# Designing a nanobody against a Microviridae nonstructural protein

Target, a nonstructural protein from unclassified Microviridae: MRKIVTTIHDAKSEMYLNPVCGRTKGQAIREFQQEANNPESQLNKYPEDFTLFELGEYDDITGMMHPHKTPKPIGKALEFLTREQ

Starting nanobody, numbered sequentially: QVQLQESGGGLVQAGGSLRLSCAASEHTSSIRLVGWFRQAPGKEREFVAAISWIRGDTYYADSVKGRFTISRDNAKRTQYLQMSSLKPEDTAVYYCAAQDSIFDPRKAERWDYWGQGTQVTVSS

This is the structural model for those sequences.
């Protein structure tokens, strides 16, 4: 099975956080969205500064990494903010 | 391999002050949040304070707001917890912690590196 490898870019430090592997793309997006909507997180406080990126895939049958040519942006934390009615 | 070293614990009278220090044994550019938890005998480990490394935003448990101040010295890769107006209920083992992510600082399971703890005892 191929598992997505993701990271978060911080525009303030101009660095990517440590990559995370072992999830589907949907799971990675859901977790990022949950943290973006958590008022205790930096993603909620600075939602325009943090961008979720897809780096590639890891195949857990072959042990092979399949990186993308360049990091692919999925979206900024700002784009995942929800508004309660 | 990040190792955290606490110092500054000890015995102090109620109303007194104490400053805890925590230094990383190695440089790690991945650290994003640093903070403190504490555990009294028979109680669960509880969040005390945190500071974001890049932006300097601070977080405090309600029980310590106005009495404790967290700070950091980026050049020394050291964080500090200044404790004032200490009460007997502040007696606990204090654990330095660091997170290489930017998630909720109040959740202990989000923290990646932990010190071994330093005892703070506040006598009346």
């Amino acid at each position: 099975m191929r598992k997505i490898v993701t990271t978060i870019h911080d525009a303030k430090s101009e660095m990517y956080l440590n990559p995370v592997c072992g999830r589907t793309k949907g799971q990675a997006i859901r977790e990022f969205q949950q943290e973006a909507n958590n008022p205790e997180s930096q993603l909620n406080k600075y939602p325009e500064d943090f961008t979720l990126f897809e780096l590639g895939e890891y195949d857990d049958i072959t042990g092979m990494m399949h990186p993308h040519k360049t990091p692919k942006p999925i979206g900024k934390a700002l784009e995942f903010l929800t508004r309660e009615q | 391999q990040v190792q955290l070293q606490e110092s500054g614990g000890g015995l102090v009278q109620a109303g007194g002050s104490l400053r805890l220090s925590c230094a990383a044994s190695e440089h790690t550019s991945s650290i994003r949040l640093v903070g403190w938890f504490r555990q009294a005998p028979g109680k669960e480990r509880e969040f005390v304070a945190a500071i974001s490394w890049i932006r300097g935003d601070t977080y405090y448990a309600d029980s310590v707001k106005g009495r404790f101040t967290i700070s950091r010295d980026n050049a020394k890769r050291t964080q500090y917890l200044q404790m004032s107006s200490l009460k007997p209920e502040d007696t606990a083992v204090y654990y330095c912690a660091a997170q290489d992510s930017i998630f909720d600082p109040r959740k202990a399971e989000r923290w990646d590196y932990w010190g071994q703890g330093t005892q703070v005892t506040v006598s009346s």

All structures and effects here are computed predictions, and none has been confirmed by experiment.

## CDR2 and its neighbouring loops

What does R32Q+Q99K, in CDR1 and CDR3, do to the starting design?

Prediction: The modelled interface improves, making this mutant the reference. Binder Q32 rests against target L17 as arginine did, and position 99 still makes no lasting contact. Elsewhere, binder F103 reaches target L43 and binder Y59 moves its hydrogen bond from target Q42 to the E40 backbone, while binder D57 and D104 lose hydrogen bonds. Neither substitution clearly explains the gain.

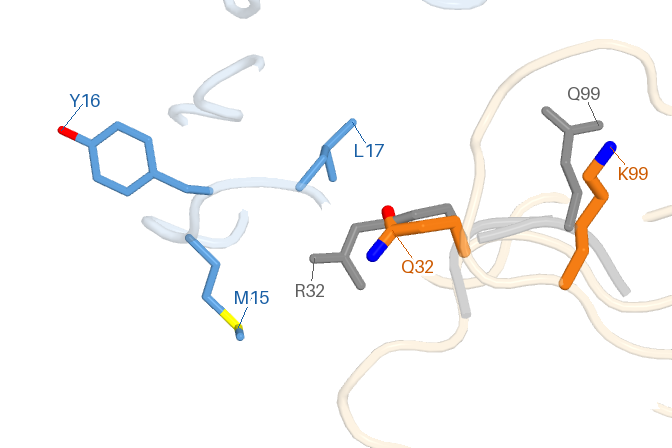
R32Q+Q99K near target M15, Y16 and L17, with old side chains gray, new ones orange and target residues blue. Throughout, dashed lines are the polar contacts of just the one model drawn; the discussion ignores those that don't recur across predictions.

How does R55F+F103W, in CDR2 and CDR3, compare?

Prediction: Predicted binding is sharply reduced, and the mutant has no reliable placement. In the reference, binder R55 forms salt bridges with target D10 and D49 and lies against K12, Y46 and F50. Phenylalanine cannot pair with those acids, and tryptophan may crowd binder F103's site beside target I8, E35 and L43.

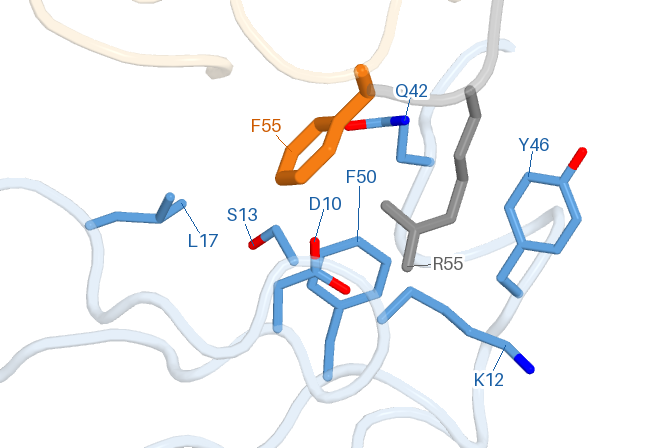
R55F near target D10, K12, Y46 and F50.

What about R55H+I102L?

Prediction: By the model, this mutant is far less likely to bind, and its position is uncertain. Histidine is shorter than arginine and mostly neutral, so probably cannot maintain the salt bridges. Leucine also reshapes binder I102, in CDR3, which nestles among target L17, Q42, L43 and F50.

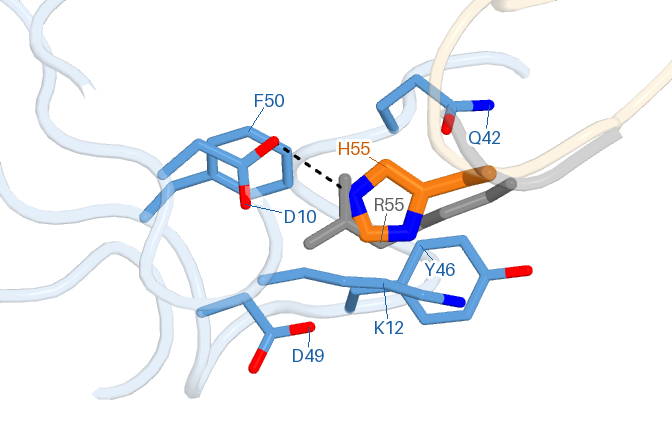
R55H near target D10, Y46 and D49.

What happens with S52T+D57E, both in CDR2?

Prediction: Predicted affinity is much lower, with no dependable complex. Binder S52 only grazes target Q42, while binder D57 pairs with target K45 and hydrogen-bonds to Y46. Both substitutions preserve the chemistry but add a carbon, so space may be tight here.

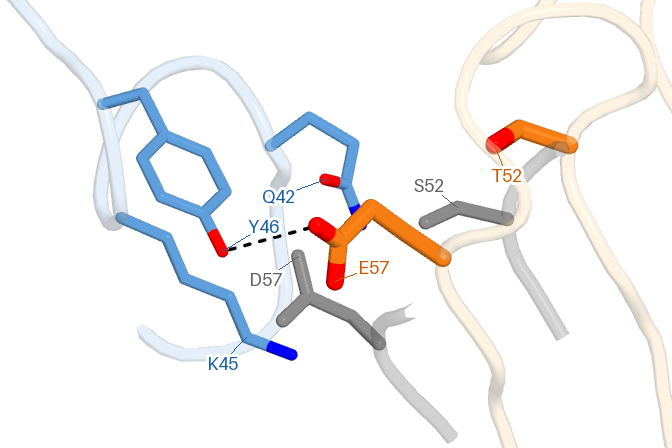
D57E+S52T near target Q42, K45 and Y46.

How does I54T+R55Y+D100N+I102L fare?

Prediction: The modelled interface deteriorates severely, leaving no settled arrangement. Binder I54 normally leans on target K12 and S13, and binder D100 hydrogen-bonds to target N18. Both change along with R55's charge and I102's shape, so no single cause stands out.

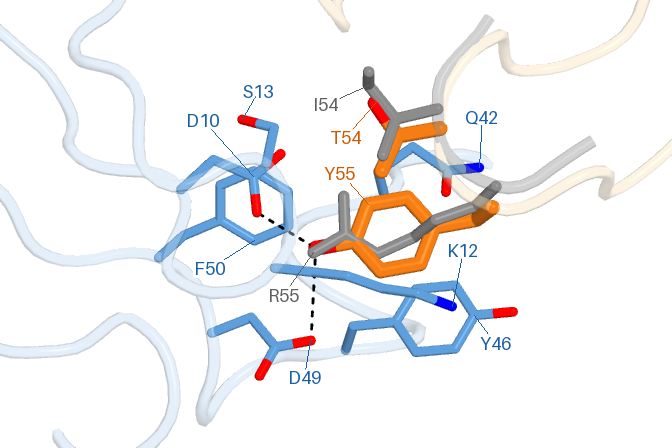
R55Y+I54T near target D10, K12, S13 and D49.

## CDR3 and the surface around target L17

What follows from D100T+I102K?

Prediction: Binding is much less likely by the model, which cannot place the nanobody securely. Lysine brings a charge to the largely nonpolar patch of target L17, L43 and F50, probably at a cost. Threonine may also lose the hydrogen bond to target N18.

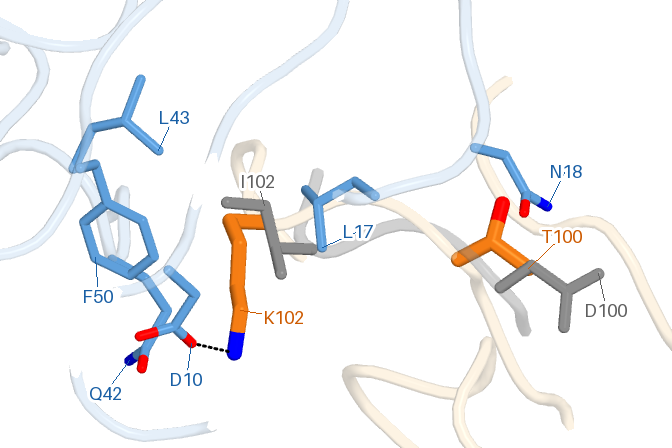
I102K+D100T near target L17, N18, L43 and F50.

What is the effect of Q32L+I102L?

Prediction: Predicted binding falls steeply, although a complex is still modelled. Binder L32 keeps the contact with target L17, and binder D57 and Y59 regain hydrogen bonds to target Q42. However, binder L102 touches Q42 and F50 while losing L17 and L43. Leucine branches farther from the backbone than isoleucine, which suggests that shape matters as well as hydrophobicity.

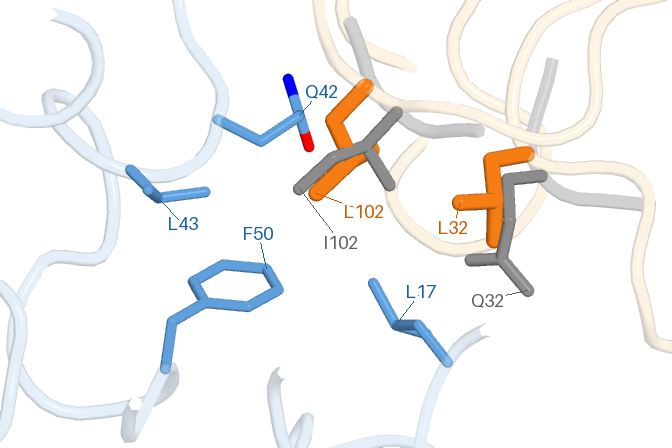
I102L+Q32L near target L17, Q42, L43 and F50.

Where does Y59R+I102W lead?

Prediction: Predicted affinity drops greatly, and the docking is unresolved. Arginine could in principle pair with target E40, which binder Y59 contacts. Tryptophan, though, is probably too bulky for isoleucine's niche.

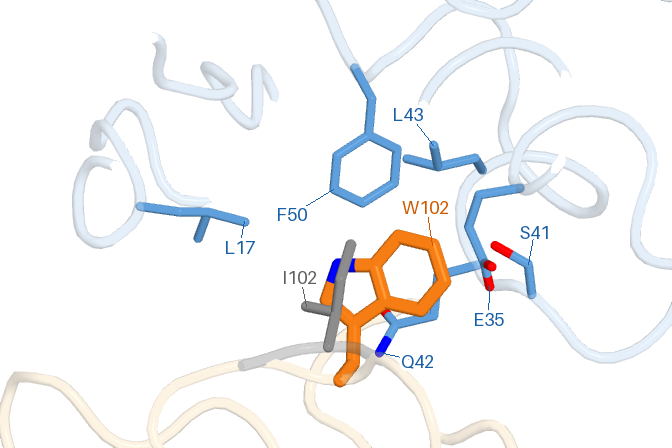
I102W, laid onto the reference pose, near target L17, Q42, L43 and F50.

And I102M+R106Y, both in CDR3?

Prediction: The mutant is far less likely to bind by the model, with no trustworthy orientation. Methionine is nonpolar but lacks isoleucine's compact branch, and tyrosine cannot reproduce binder R106's salt bridge to target E40. Either could matter.

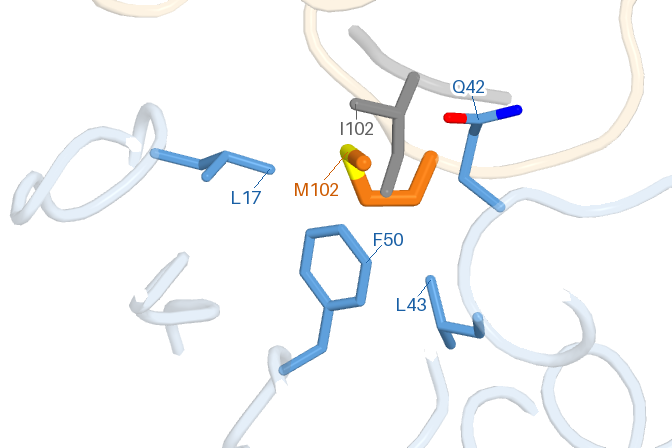
I102M near target L17, Q42, L43 and F50.

## CDR1, CDR2 and the contacts with target E40

What do the adjacent substitutions I54Y+R55F do?

Prediction: The modelled interface deteriorates badly and has no well-defined geometry. Aromatic rings now occupy the positions facing target K12, and neither supplies a positive charge for target D10 and D49.

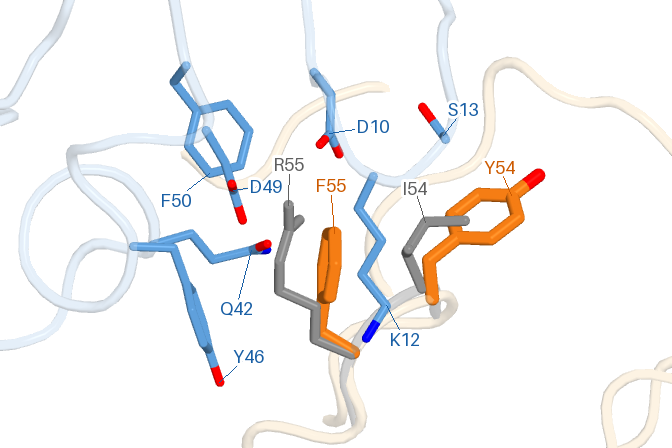
R55F+I54Y, laid onto the reference pose, near target D10, K12, S13 and D49.

How does Q32W+Y59K compare with the reference?

Prediction: Predicted affinity is far lower. Yet binder W32 extends its reach from target L17 to D10, S13 and M15, and binder K59 replaces a hydrogen bond to the target E40 backbone with a salt bridge to its side chain. These contacts do not explain the loss, a reminder that touching more surface need not help.

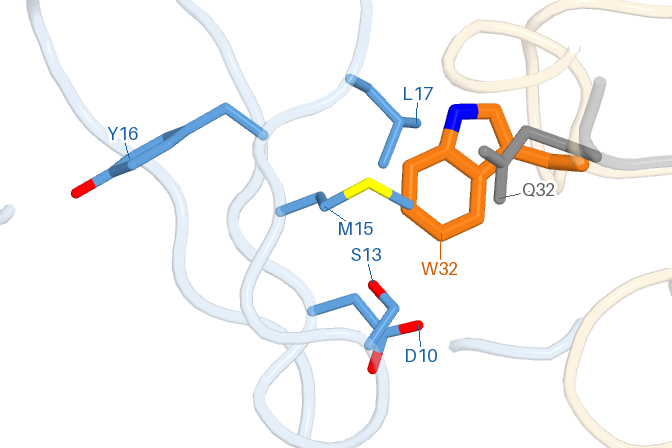
Q32W near target D10, S13, M15 and L17.

What comes of S52T+R106N?

Prediction: Predicted binding is heavily reduced, with no convincing fit. Asparagine is too short and lacks the charge to replace binder R106's salt bridge with target E40, but S52T may also contribute.

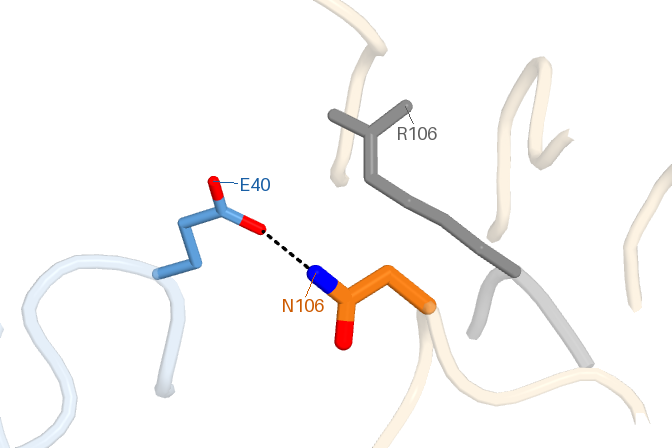
R106N near target E40.

And what of S52T+R106H?

Prediction: Again, binding is much less likely by the model, and the placement is doubtful. Histidine is probably a weak partner for target E40. Because every S52T mutant so far fares poorly, the loss cannot be pinned on position 106.

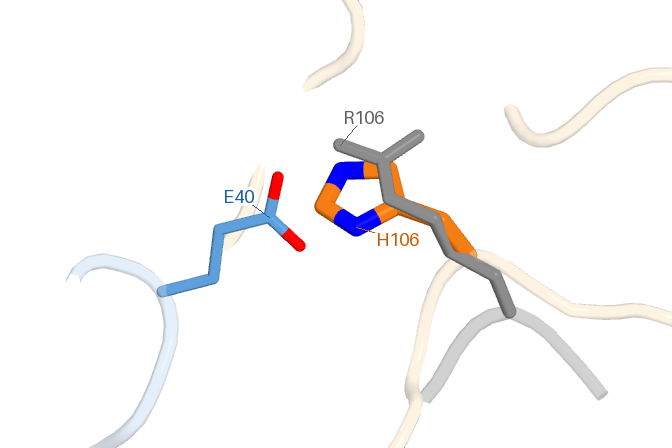
R106H near target E40.

What does Q32Y+L33Y+I54T+R55G bring?

Prediction: Predicted affinity falls a long way, and no clear complex emerges. Glycine removes binder R55's side chain entirely, and threonine offers less nonpolar surface to target K12 and S13. The tyrosines add bulk in CDR1, where binder L33 only brushes target Q42.

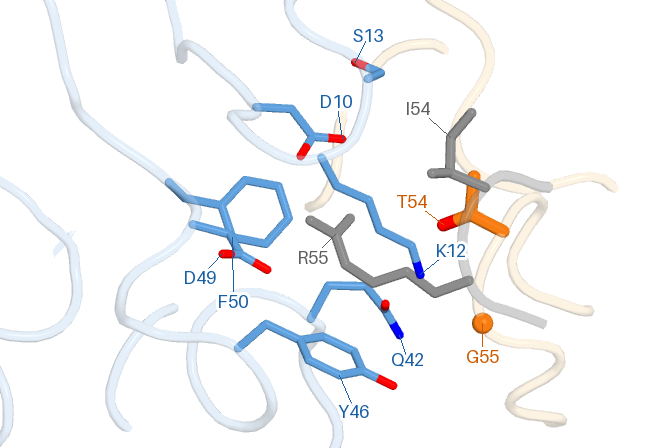
R55G+I54T near target D10, K12, S13 and D49.

## The edges of the interface

What happens with W53R+R110Y, in CDR2 and CDR3?

Prediction: The modelled interface deteriorates greatly, and the nanobody's position becomes uncertain. Neither binder residue holds a persistent target contact in the reference, so contacts offer no explanation. W53 might support the shape of CDR2.

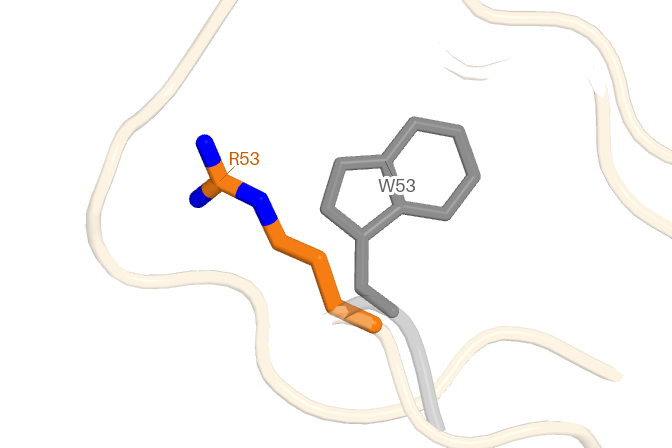
W53R, laid onto the reference pose, with no target residue close enough to draw.

How does Y59N+I102V+A108E+R110Y fare?

Prediction: Predicted binding is improved, and this mutant becomes the reference. Binder V102 keeps isoleucine's contacts with target L17, Q42, L43 and F50 and adds a hydrogen bond between its backbone and that of Q42. Valine, like isoleucine, branches at the first side-chain carbon, which may suit this niche.

Binder N59 hydrogen-bonds to target E40, binder Y110 touches and hydrogen-bonds to target E35, and binder E108 makes no lasting contact. Binder F103 also reaches target E31, while binder D104 gains hydrogen bonds to target E35 and N38. The credit cannot be divided, but R110Y is evidently tolerated here, casting suspicion on W53R in the previous mutant.

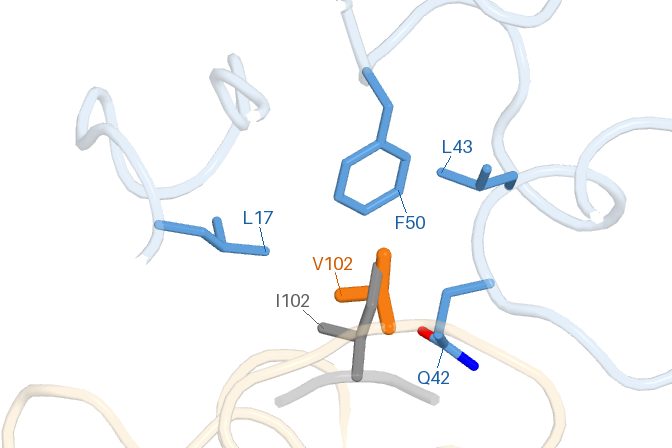
I102V near target L17, Q42, L43 and F50.

What is the result of L33S+D57G+P105T+Y110D?

Prediction: Predicted affinity is much lower, without a credible docked structure. Glycine removes binder D57's hydrogen bond to target Y46, and threonine replaces the rigid binder P105 beside target E40. Aspartate at 110 may repel target E35, while serine shrinks the light contact with target Q42.

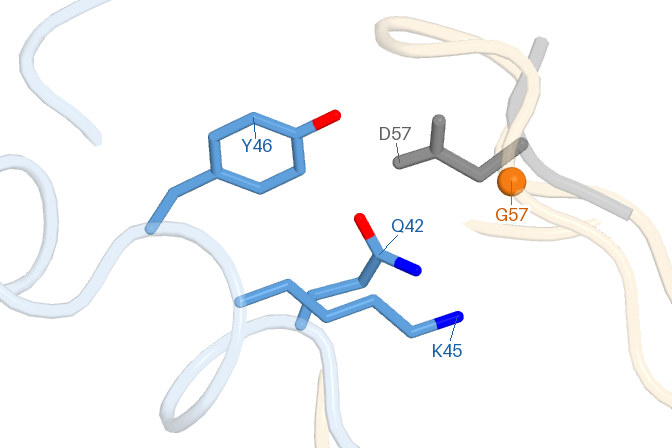
D57G near target Q42, K45 and Y46.

What about T58S+S101N, in CDR2 and CDR3?

Prediction: By the model, this mutant is more likely to bind, and it becomes the reference. Before and after, binder positions 58 and 101 only skim target K45 and L17, respectively. Binder L33 now settles against target Q42, so the benefit may be indirect.

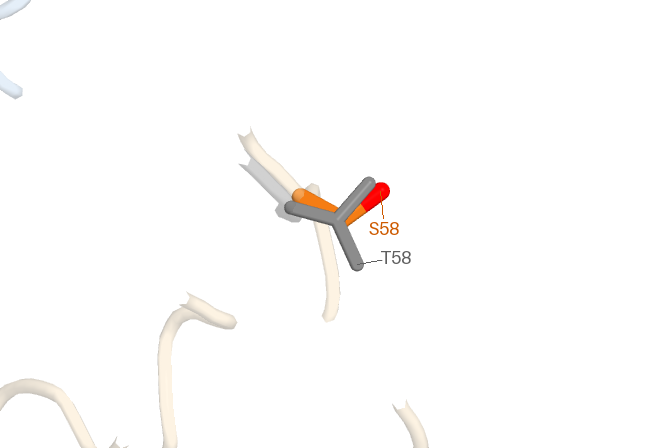
T58S, with no target residue close enough to draw.

What does S29I+S52N+R55S+V102K do?

Prediction: Predicted binding is strongly reduced, and the arrangement cannot be trusted. Serine forfeits binder R55's salt bridges, and lysine puts a charge in V102's nonpolar niche. The other substitutions enlarge binder residues that lightly touch target M15 and Q42.

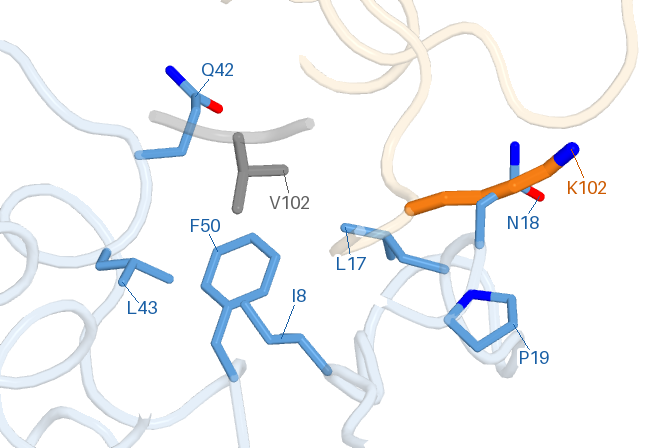
V102K, laid onto the reference pose, near target L17, Q42, L43 and F50.

## The whole interface

The best design carries R32Q+T58S+Y59N+Q99K+S101N+I102V+A108E+R110Y. Its interface is confidently modelled, and its predicted binding is far better than the starting nanobody's.

Final sequence: QVQLQESGGGLVQAGGSLRLSCAASEHTSSIQLVGWFRQAPGKEREFVAAISWIRGDSNYADSVKGRFTISRDNAKRTQYLQMSSLKPEDTAVYYCAAKDNVFDPRKEEYWDYWGQGTQVTVSS

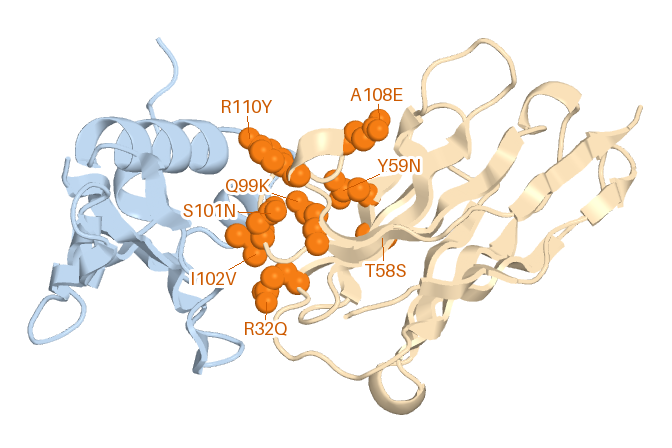
The final complex, with the target pale blue, the binder pale orange and side chains that differ from the start as orange spheres.

What does this target want from a binder? The predictions favor arginine at binder position 55, reaching target D10 and D49, and compact valine or isoleucine at 102, among target L17, Q42, L43 and F50. Beside them, binder I54 covers target K12 and S13, and binder F103 lies against target I8, E31, E35 and L43.

Polar contacts in the favored design complete the site: binder D57 with target Q42, K45 and Y46; binder N59 with target E40 and K45; binder D100 with target N18; and binder D104 with target E35 and N38. Binder P105 sits against target E40, which pairs with binder R106.

The predictions disfavor replacing binder R55 or R106, enlarging S52, putting leucine or aromatic residues at 32, and placing leucine, methionine, tryptophan or lysine at 102. Since every mutant combines substitutions, these are patterns rather than isolated effects, best supported at positions 55 and 102.